# Nanobody substitutions against a putative gamma-glutamylcyclotransferase

The target was a putative gamma-glutamylcyclotransferase from Desulforhopalus sp. IMCC35007.

Target sequence: MPNSYDMMQAMELLTSPLKFYFFPMTMSNLFTYGSLMCADIMYQVSGQQPIHQAAYLDDYFCSQMHDETYPGIAPSDGNRVKGVLYLNLDHLALSRLDSFEGEYYERKEVSVLTESCGQVLAMAYIIKPQFRHLMTGTPWNYEQFLHTGKRQFEMNYLGFTRI

Starting nanobody, numbered sequentially along the chain: QVQLVESGGGLVQAGGSLRLSCAASGYTSSIYQMGWFRQAPGKEREGVAAMSWSGSQTLYADSVKGRFTISRDKGKNTVYLQMDSLKPEDTATYYCAAGTVGSYDGDFDQWGQGTQVTVSS

Structure prediction before any mutation:
């Protein structure tokens, strides 16, 4: 999909049912701040191994979600989210990621600061306004996720069997 | 742990070519990306080229686009940097780096010792 799949224009160009199977291939960057910061989880979910780097998203807050092992972000002036920017995800990967993220999140365009000193346009999964009450306000702790939550997340959401 | 060993550096005339190699060993199944970086005396280390471990993506610094090519042999744990049309400004210590699943920052967390490239005018 063009990113954030815009618009029905690609689909409106299809004058026959067969053209609906030829989705435009677009490449999008994705800023991640939770489980998808783990490159193995990104690969398992998206089917890609994208090039990635550290990045920061200003004016958002990354909160624990009530009773979940995964976080959410929402706008929050003056705060900053540290995460991982993945480069050049294709339409199929984004479709898989949309399915993985589910109904609490919407994929929106943001600008992130990279360690290479540049602002980069990317997509991010942001908690929809109607679900923001599920954010506890407690800051997300990625290191704690790596040590204590990742295994449970994989078992609950990826269907992994511990090997 | 992943270990990275660079080779192929040396002295070359401007306009010449070199090919750097980086052999990865150890827990190589943890590698998700590879890169080449360089550092000239008195300057900060800078990225030169990067690729996804699958080979599906490559990136280059603007200063080397069209002259340098990053690649790997599928099935081998060796990454290459082909450097053509070398300039004196390419003189630096070149480092191979790997990004592994264990990285906190999603960045390159394993580094080689470096190999010197000197381009004479």
């Amino acid at each position: 999909m063009p990113n954030s799949y815009d618009m029905m224009q690609a689909m409106e160009l299809l004058t026959s049912p067969l053209k609906f199977y030829f989705f435009p291939m677009t490449m999008s960057n994705l800023f991640t701040y939770g489980s998808l910061m783990c490159a193995d989880i990104m690969y398992q979910v998206s089917g890609q191994q994208p090039i990635h780097q550290a990045a920061y998203l200003d004016d958002y807050f990354c909160s624990q979600m009530h009773d979940e092992t995964y976080p959410g972000i929402a706008p929050s002036d003056g705060n900053r989210v540290k995460g991982v920017l993945y480069l050049n995800l294709d339409h199929l990967a984004l479709s898989r990621l949309d399915s993985f993220e589910g109904e609490y999140y919407e994929r929106k365009e943001v600008s992130v600061l990279t360690e290479s000193c540049g602002q980069v346009l990317a997509m991010a999964y942001i908690i929809k306004p109607q679900f923001r009450h599920l954010m506890t306000g407690t800051p997300w702790n990625y290191e704690q996720f790596l040590h204590t939550g990742k295994r449970q997340f994989e078992m609950n959401y990826l269907g992994f069997t511990r090997i | 742990q992943v270990q990275l060993v660079e080779s192929g550096g040396g002295l070359v005339q401007a306009g010449g070519s070199l090919r750097l190699s980086c052999a990865a060993s150890g827990y190589t199944s943890s590698i998700y990306q590879m890169g080449w970086f360089r550092q000239a005396p008195g300057k900060e280390r800078e990225g030169v080229a990067a690729m996804s471990w699958s080979g599906s993506q490559t990136l280059y610094a603007d200063s080397v686009k069209g002259r340098f090519t990053i690649s790997r042999d599928k099935g081998k744990n060796t990454v290459y940097l082909q450097m053509d049309s070398l300039k004196p400004e390419d003189t630096a210590t070149y480092y191979c780096a790997a990004g592994t699943v264990g990285s906190y920052d999603g960045d390159f967390d394993q580094w080689g010792q470096g190999t010197q490239v000197t381009v004479s005018s």

Every structure and binding outcome described here came from computation, and nothing was measured.

## 1. Gly102 to Pro

Gly102 to Pro on the binder sent predicted binding far below that of the starting design, which remained the current lead. This CDR3 glycine had no consistent contact with the target, yet with proline the nanobody could not be placed reliably. Proline restricts the backbone, so the loop may need a shape that glycine permits.

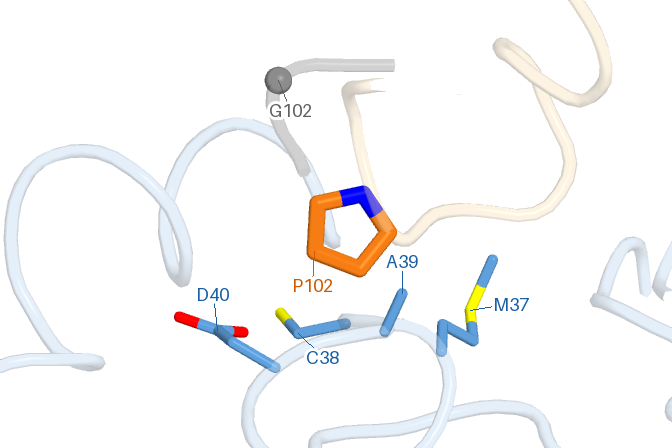
Gly102 to Pro overlaid on the earlier pose, with the old residue in gray, the new one in orange and target Met37, Cys38, Ala39 and Asp40 in blue. Each close-up shows one of several predicted models, with close polar atoms joined by dashes; a bond that most other predictions lack is treated as absent in the text.

## 2. Asp107 to Pro

The predicted outcome of Asp107 to Pro was a large loss of binding. In the current lead, this CDR3 aspartate only brushed target His52, Gln53 and Ala54, and the variant had no dependable binding geometry. Proline removed both the carboxylate and the backbone NH, either of which might have supported the loop.

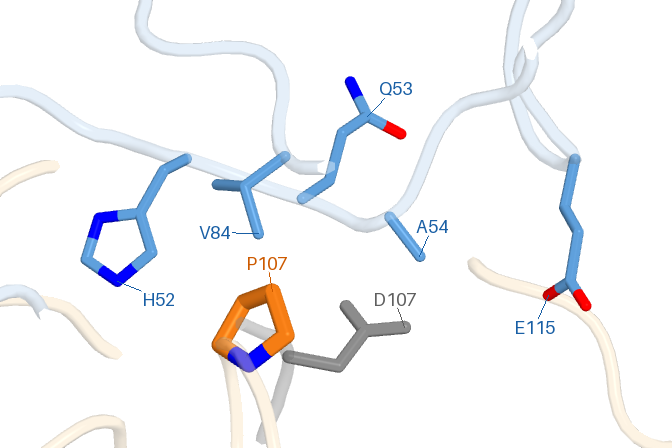
Asp107 to Pro, with target His52, Gln53, Ala54, Val84 and Glu115.

## 3. Asp107 to Phe

With Asp107 to Phe, the binder's modelled hold on the target loosened sharply. The light contact with the target strand from His52 to Ala54 gave way to an uncertain placement. Since phenylalanine keeps the backbone NH and also fared badly, the simplest inference was that this position favored a small, polar or charged side chain.

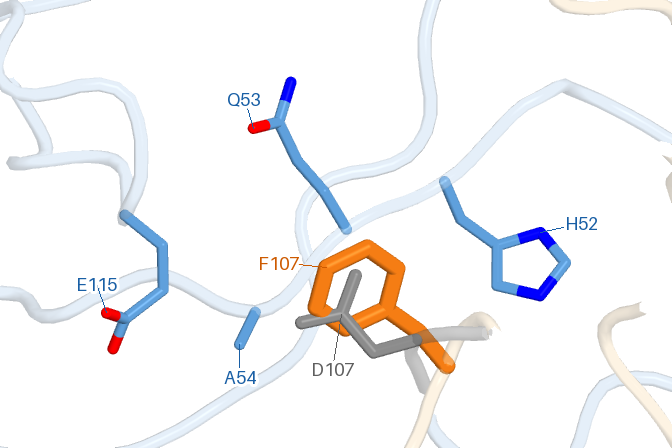
Asp107 to Phe overlaid on the earlier pose, with target His52, Gln53, Ala54 and Glu115.

## 4. Tyr104 to Arg

Introduced into CDR3, Tyr104 to Arg was a major setback for predicted binding. The tyrosine had rested against Glu143 in a target helix, whereas the arginine variant yielded no trustworthy complex. A positive charge near a glutamate can look attractive, but it apparently could not replace the fit of the tyrosine ring.

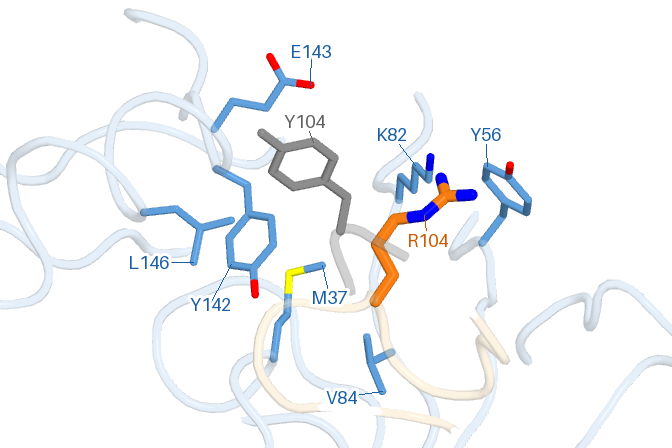
Tyr104 to Arg overlaid on the earlier pose, with target residues including Lys82, Tyr142, Glu143 and Leu146.

## 5. Asp105 to Asn

The short version for Asp105 to Asn: likely no change in predicted binding. The CDR3 aspartate had formed a salt bridge with target Lys82, and asparagine made a hydrogen bond to the same lysine. A neutral amide of similar size served about as well, suggesting that the negative charge was dispensable. The substitution was not carried forward.

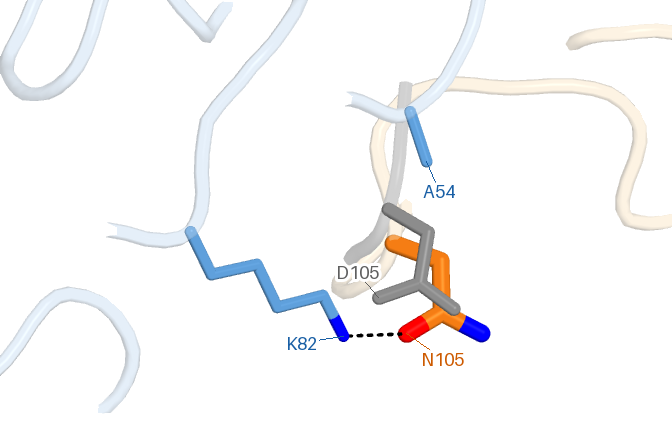
Asp105 to Asn, with target Ala54 and Lys82.

## 6. Tyr32 to His

Tyr32 to His on the binder brought computed binding far down from the current lead. This CDR1 tyrosine had lain against target Ala39, Asp40 and Tyr43 in a helix and Gln49 in a loop. With histidine, no convincing arrangement emerged. The smaller, more polar ring probably could not cover the same surface.

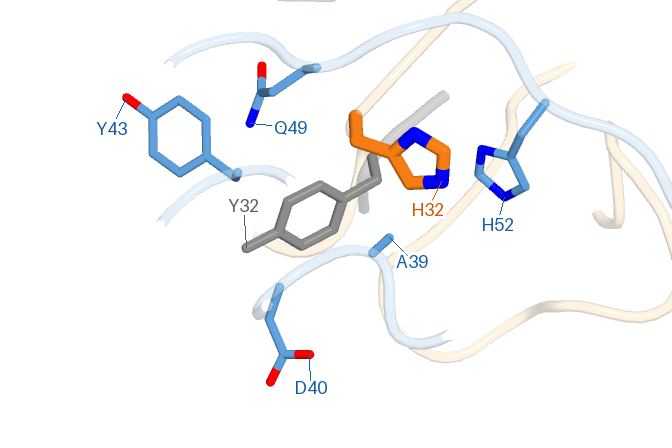
Tyr32 to His, with target Ala39, Asp40, Tyr43, Gln49 and His52.

## 7. Tyr104 to His

The outcome of Tyr104 to His was a steep loss of predicted binding. Where tyrosine had leaned on target Glu143, histidine left the nanobody's position unresolved. Together with the arginine result, this suggested that the site needed something closer to tyrosine's size and character than a small polar ring or a flexible cation.

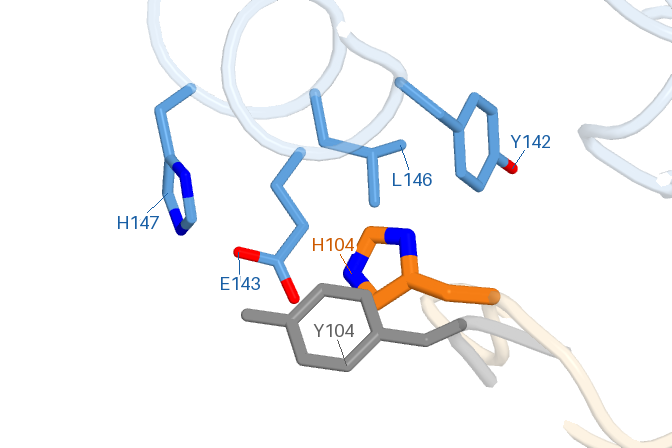
Tyr104 to His overlaid on the earlier pose, with target Tyr142, Glu143, Leu146 and His147.

## 8. Gly106 to Asn

With Gly106 to Asn, the binder's predicted hold loosened greatly. The CDR3 glycine had skimmed target His52, Gln53, Ala54 and Val84, and the variant could not be positioned with confidence. There may have been little room for a side chain beside these strands, or the loop may have relied on glycine's backbone freedom.

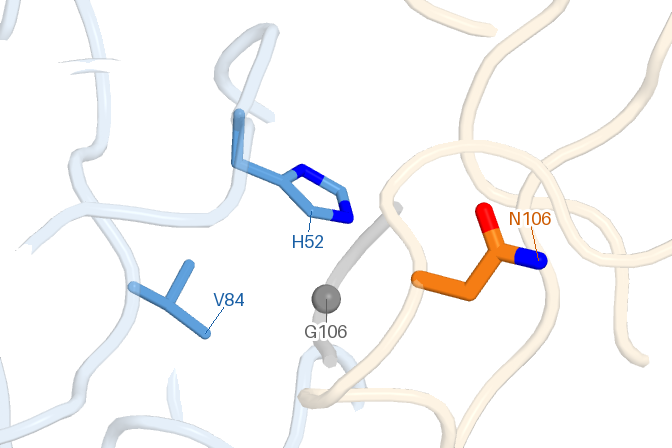
Gly106 to Asn overlaid on the earlier pose, with target His52 and Val84.

## 9. Ser54 to Asn

Introduced into CDR2, Ser54 to Asn was a large improvement for predicted binding, and the variant became the current lead. Serine had hydrogen-bonded to target Gln49 through its backbone. Asparagine kept that bond and also nestled against the glutamine, while binder Trp53 gained its own backbone hydrogen bond to Gln49. The slightly longer polar side chain plausibly helped CDR2 settle around this target residue.

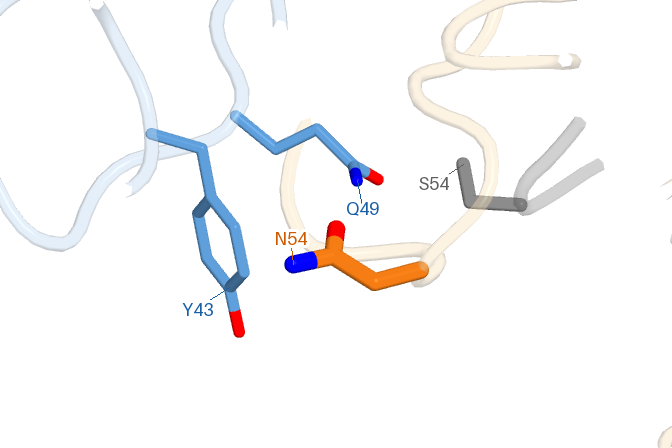
Ser54 to Asn, with target Tyr43 and Gln49.

## 10. Asn54 to Arg

In short, Asn54 to Arg was predicted to bind far worse than the current lead. Asparagine's close fit with target Gln49 was replaced by a poorly defined complex. Arginine's length or charge may have been too much for a spot that suited a compact amide. Asn54 stayed in the binder.

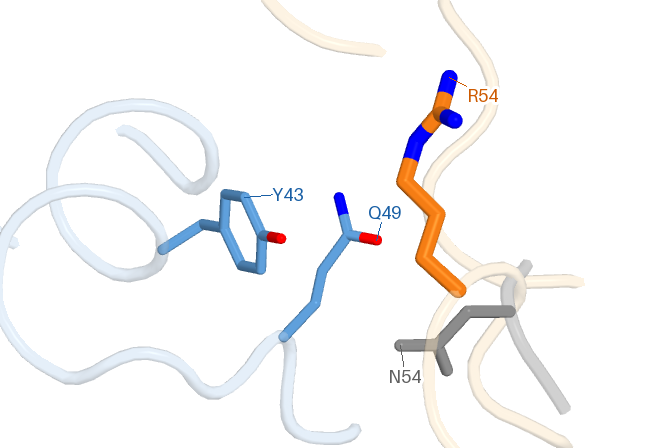
Asn54 to Arg, with target Tyr43 and Gln49.

## 11. Asp105 to Tyr

Asp105 to Tyr on the binder moved predicted binding up, and this variant, which also carried Asn54, became the current lead. Aspartate had sat against target Lys82 and formed a salt bridge with it. Tyrosine gave up the charge pair but stayed against Lys82 and reached target Met37, Gly83 and Tyr142. Its backbone also hydrogen-bonded to the backbone of target Ala54, and binder Tyr104 gained a backbone hydrogen bond to target Tyr142.

The broader packing and new hydrogen bonds probably outweighed the lost salt bridge. That reading agreed with the asparagine variant at this position, where removing the charge had made little difference.

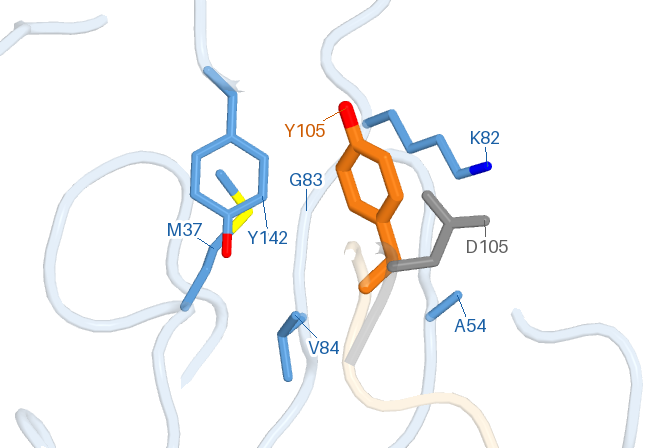
Asp105 to Tyr, with target Met37, Ala54, Lys82, Gly83, Val84 and Tyr142.

## 12. Ser52 to Val

The computed outcome of Ser52 to Val was a large loss of binding relative to the current lead. This CDR2 serine had made only glancing contact with target Gln49 and Ile51, but the valine variant had no reliable bound position. Such light contacts did not explain the size of the loss. Valine's branching or its lack of a hydroxyl might have disturbed the loop.

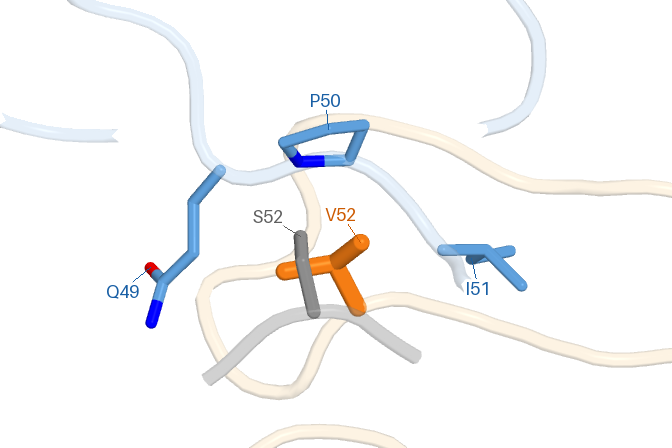
Ser52 to Val, with target Gln49, Pro50 and Ile51.

## 13. Asn54 to Phe

With Asn54 to Phe, the binder's expected hold on the target loosened, and the current lead was kept. Phenylalanine preserved both the backbone hydrogen bond and the packing with target Gln49, and binder Gly55 even added a backbone hydrogen bond to it. The contacts therefore did not account for the decline. A bulky nonpolar ring may simply have suited this polar neighbor less well than asparagine did.

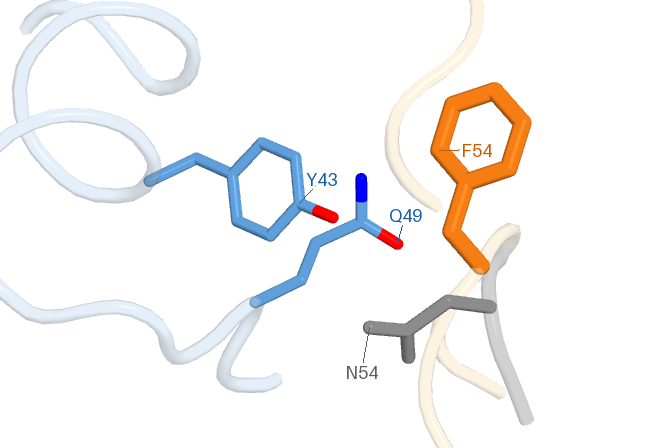
Asn54 to Phe, with target Tyr43 and Gln49.

## 14. Gly106 to Asn

Introduced into the binder that now carried Asn54 and Tyr105, Gly106 to Asn was again a severe setback for predicted binding. Glycine had lightly touched target His52, Gln53 and Val84, whereas asparagine only grazed Ala54. Binder Tyr104 also lost its backbone hydrogen bond to target Tyr142, which suggested that the disturbance spread along CDR3. Losses in both backgrounds pointed to a need for glycine's small size or flexibility.

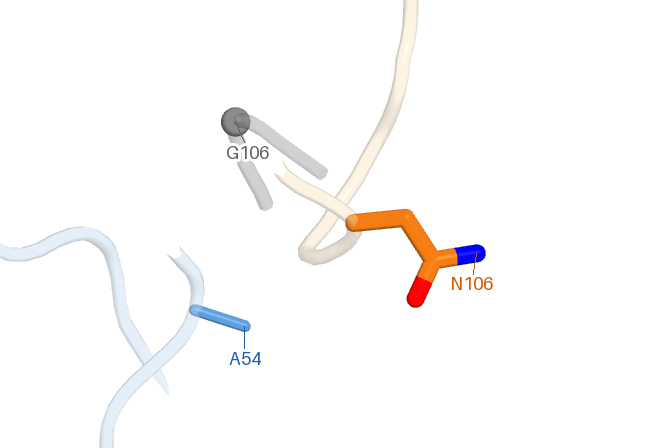
Gly106 to Asn, with the earlier binder overlaid on the new pose and target Ala54 drawn.

## 15. Thr58 to Ala

The short version for Thr58 to Ala: likely no change in computed binding. Threonine and alanine at this CDR2 position both made only faint contact with target Ile51, so the threonine's hydroxyl and branching appeared to contribute little. The current lead kept Thr58.

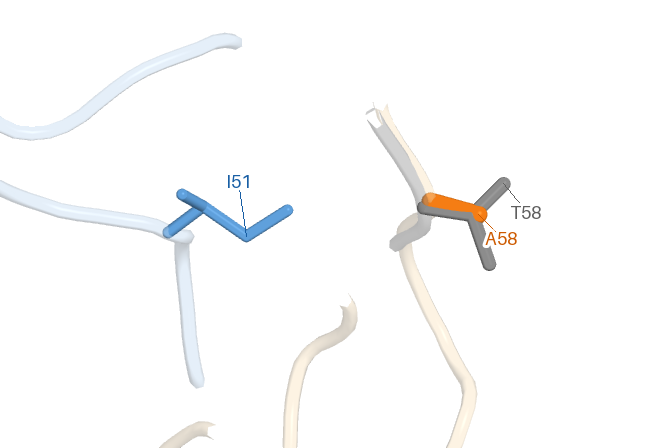
Thr58 to Ala, with target Ile51.

## The final design

The best design overall combined Ser54 to Asn with Asp105 to Tyr. It was predicted to bind far better than the starting nanobody, and its interface was modelled with confidence.

Final sequence: QVQLVESGGGLVQAGGSLRLSCAASGYTSSIYQMGWFRQAPGKEREGVAAMSWNGSQTLYADSVKGRFTISRDKGKNTVYLQMDSLKPEDTATYYCAAGTVGSYYGDFDQWGQGTQVTVSS

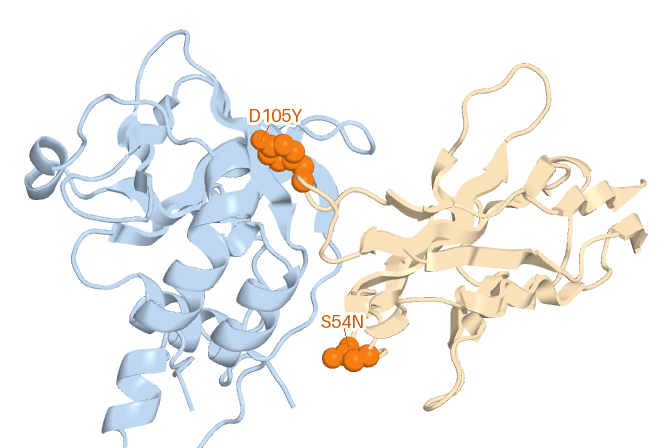
The whole final complex, with the target in pale blue, the binder in pale orange and the side chains of binder Asn54 and Tyr105 as orange spheres.

## What the predictions favored

Around the target's Gln49 loop, the predictions favored a compact polar residue at binder position 54, where asparagine outperformed serine, arginine and phenylalanine. They also favored tyrosine at binder position 32, spanning that loop and the helix bearing Ala39, Asp40 and Tyr43.

In CDR3, they favored neighboring tyrosines followed by glycine. In the final model, binder Tyr104 lay against target Glu143 and Leu146 and hydrogen-bonded to Tyr142 and His147. Binder Tyr105 covered target Met37, Lys82, Gly83 and Tyr142, a patch where an aromatic ring did better than a charge partner for the lysine.

Other binder residues completed the interface but were never varied, so their preferences remained untested. Gln33 hydrogen-bonded to target His52, and Gln57 to the target backbone at Ile51, Leu87 and Asn88. Binder Leu59 made nonpolar contact with target Ile51 and Leu87, and binder Val101 sat against target Asp40.

The predictions argued against histidine at binder position 32, histidine or arginine at 104, and arginine or phenylalanine at 54. They also favored keeping binder Ser52, Gly102, Gly106 and Asp107. These residues touched the target lightly at most, yet every bulkier or more rigid replacement tried there caused a large predicted loss.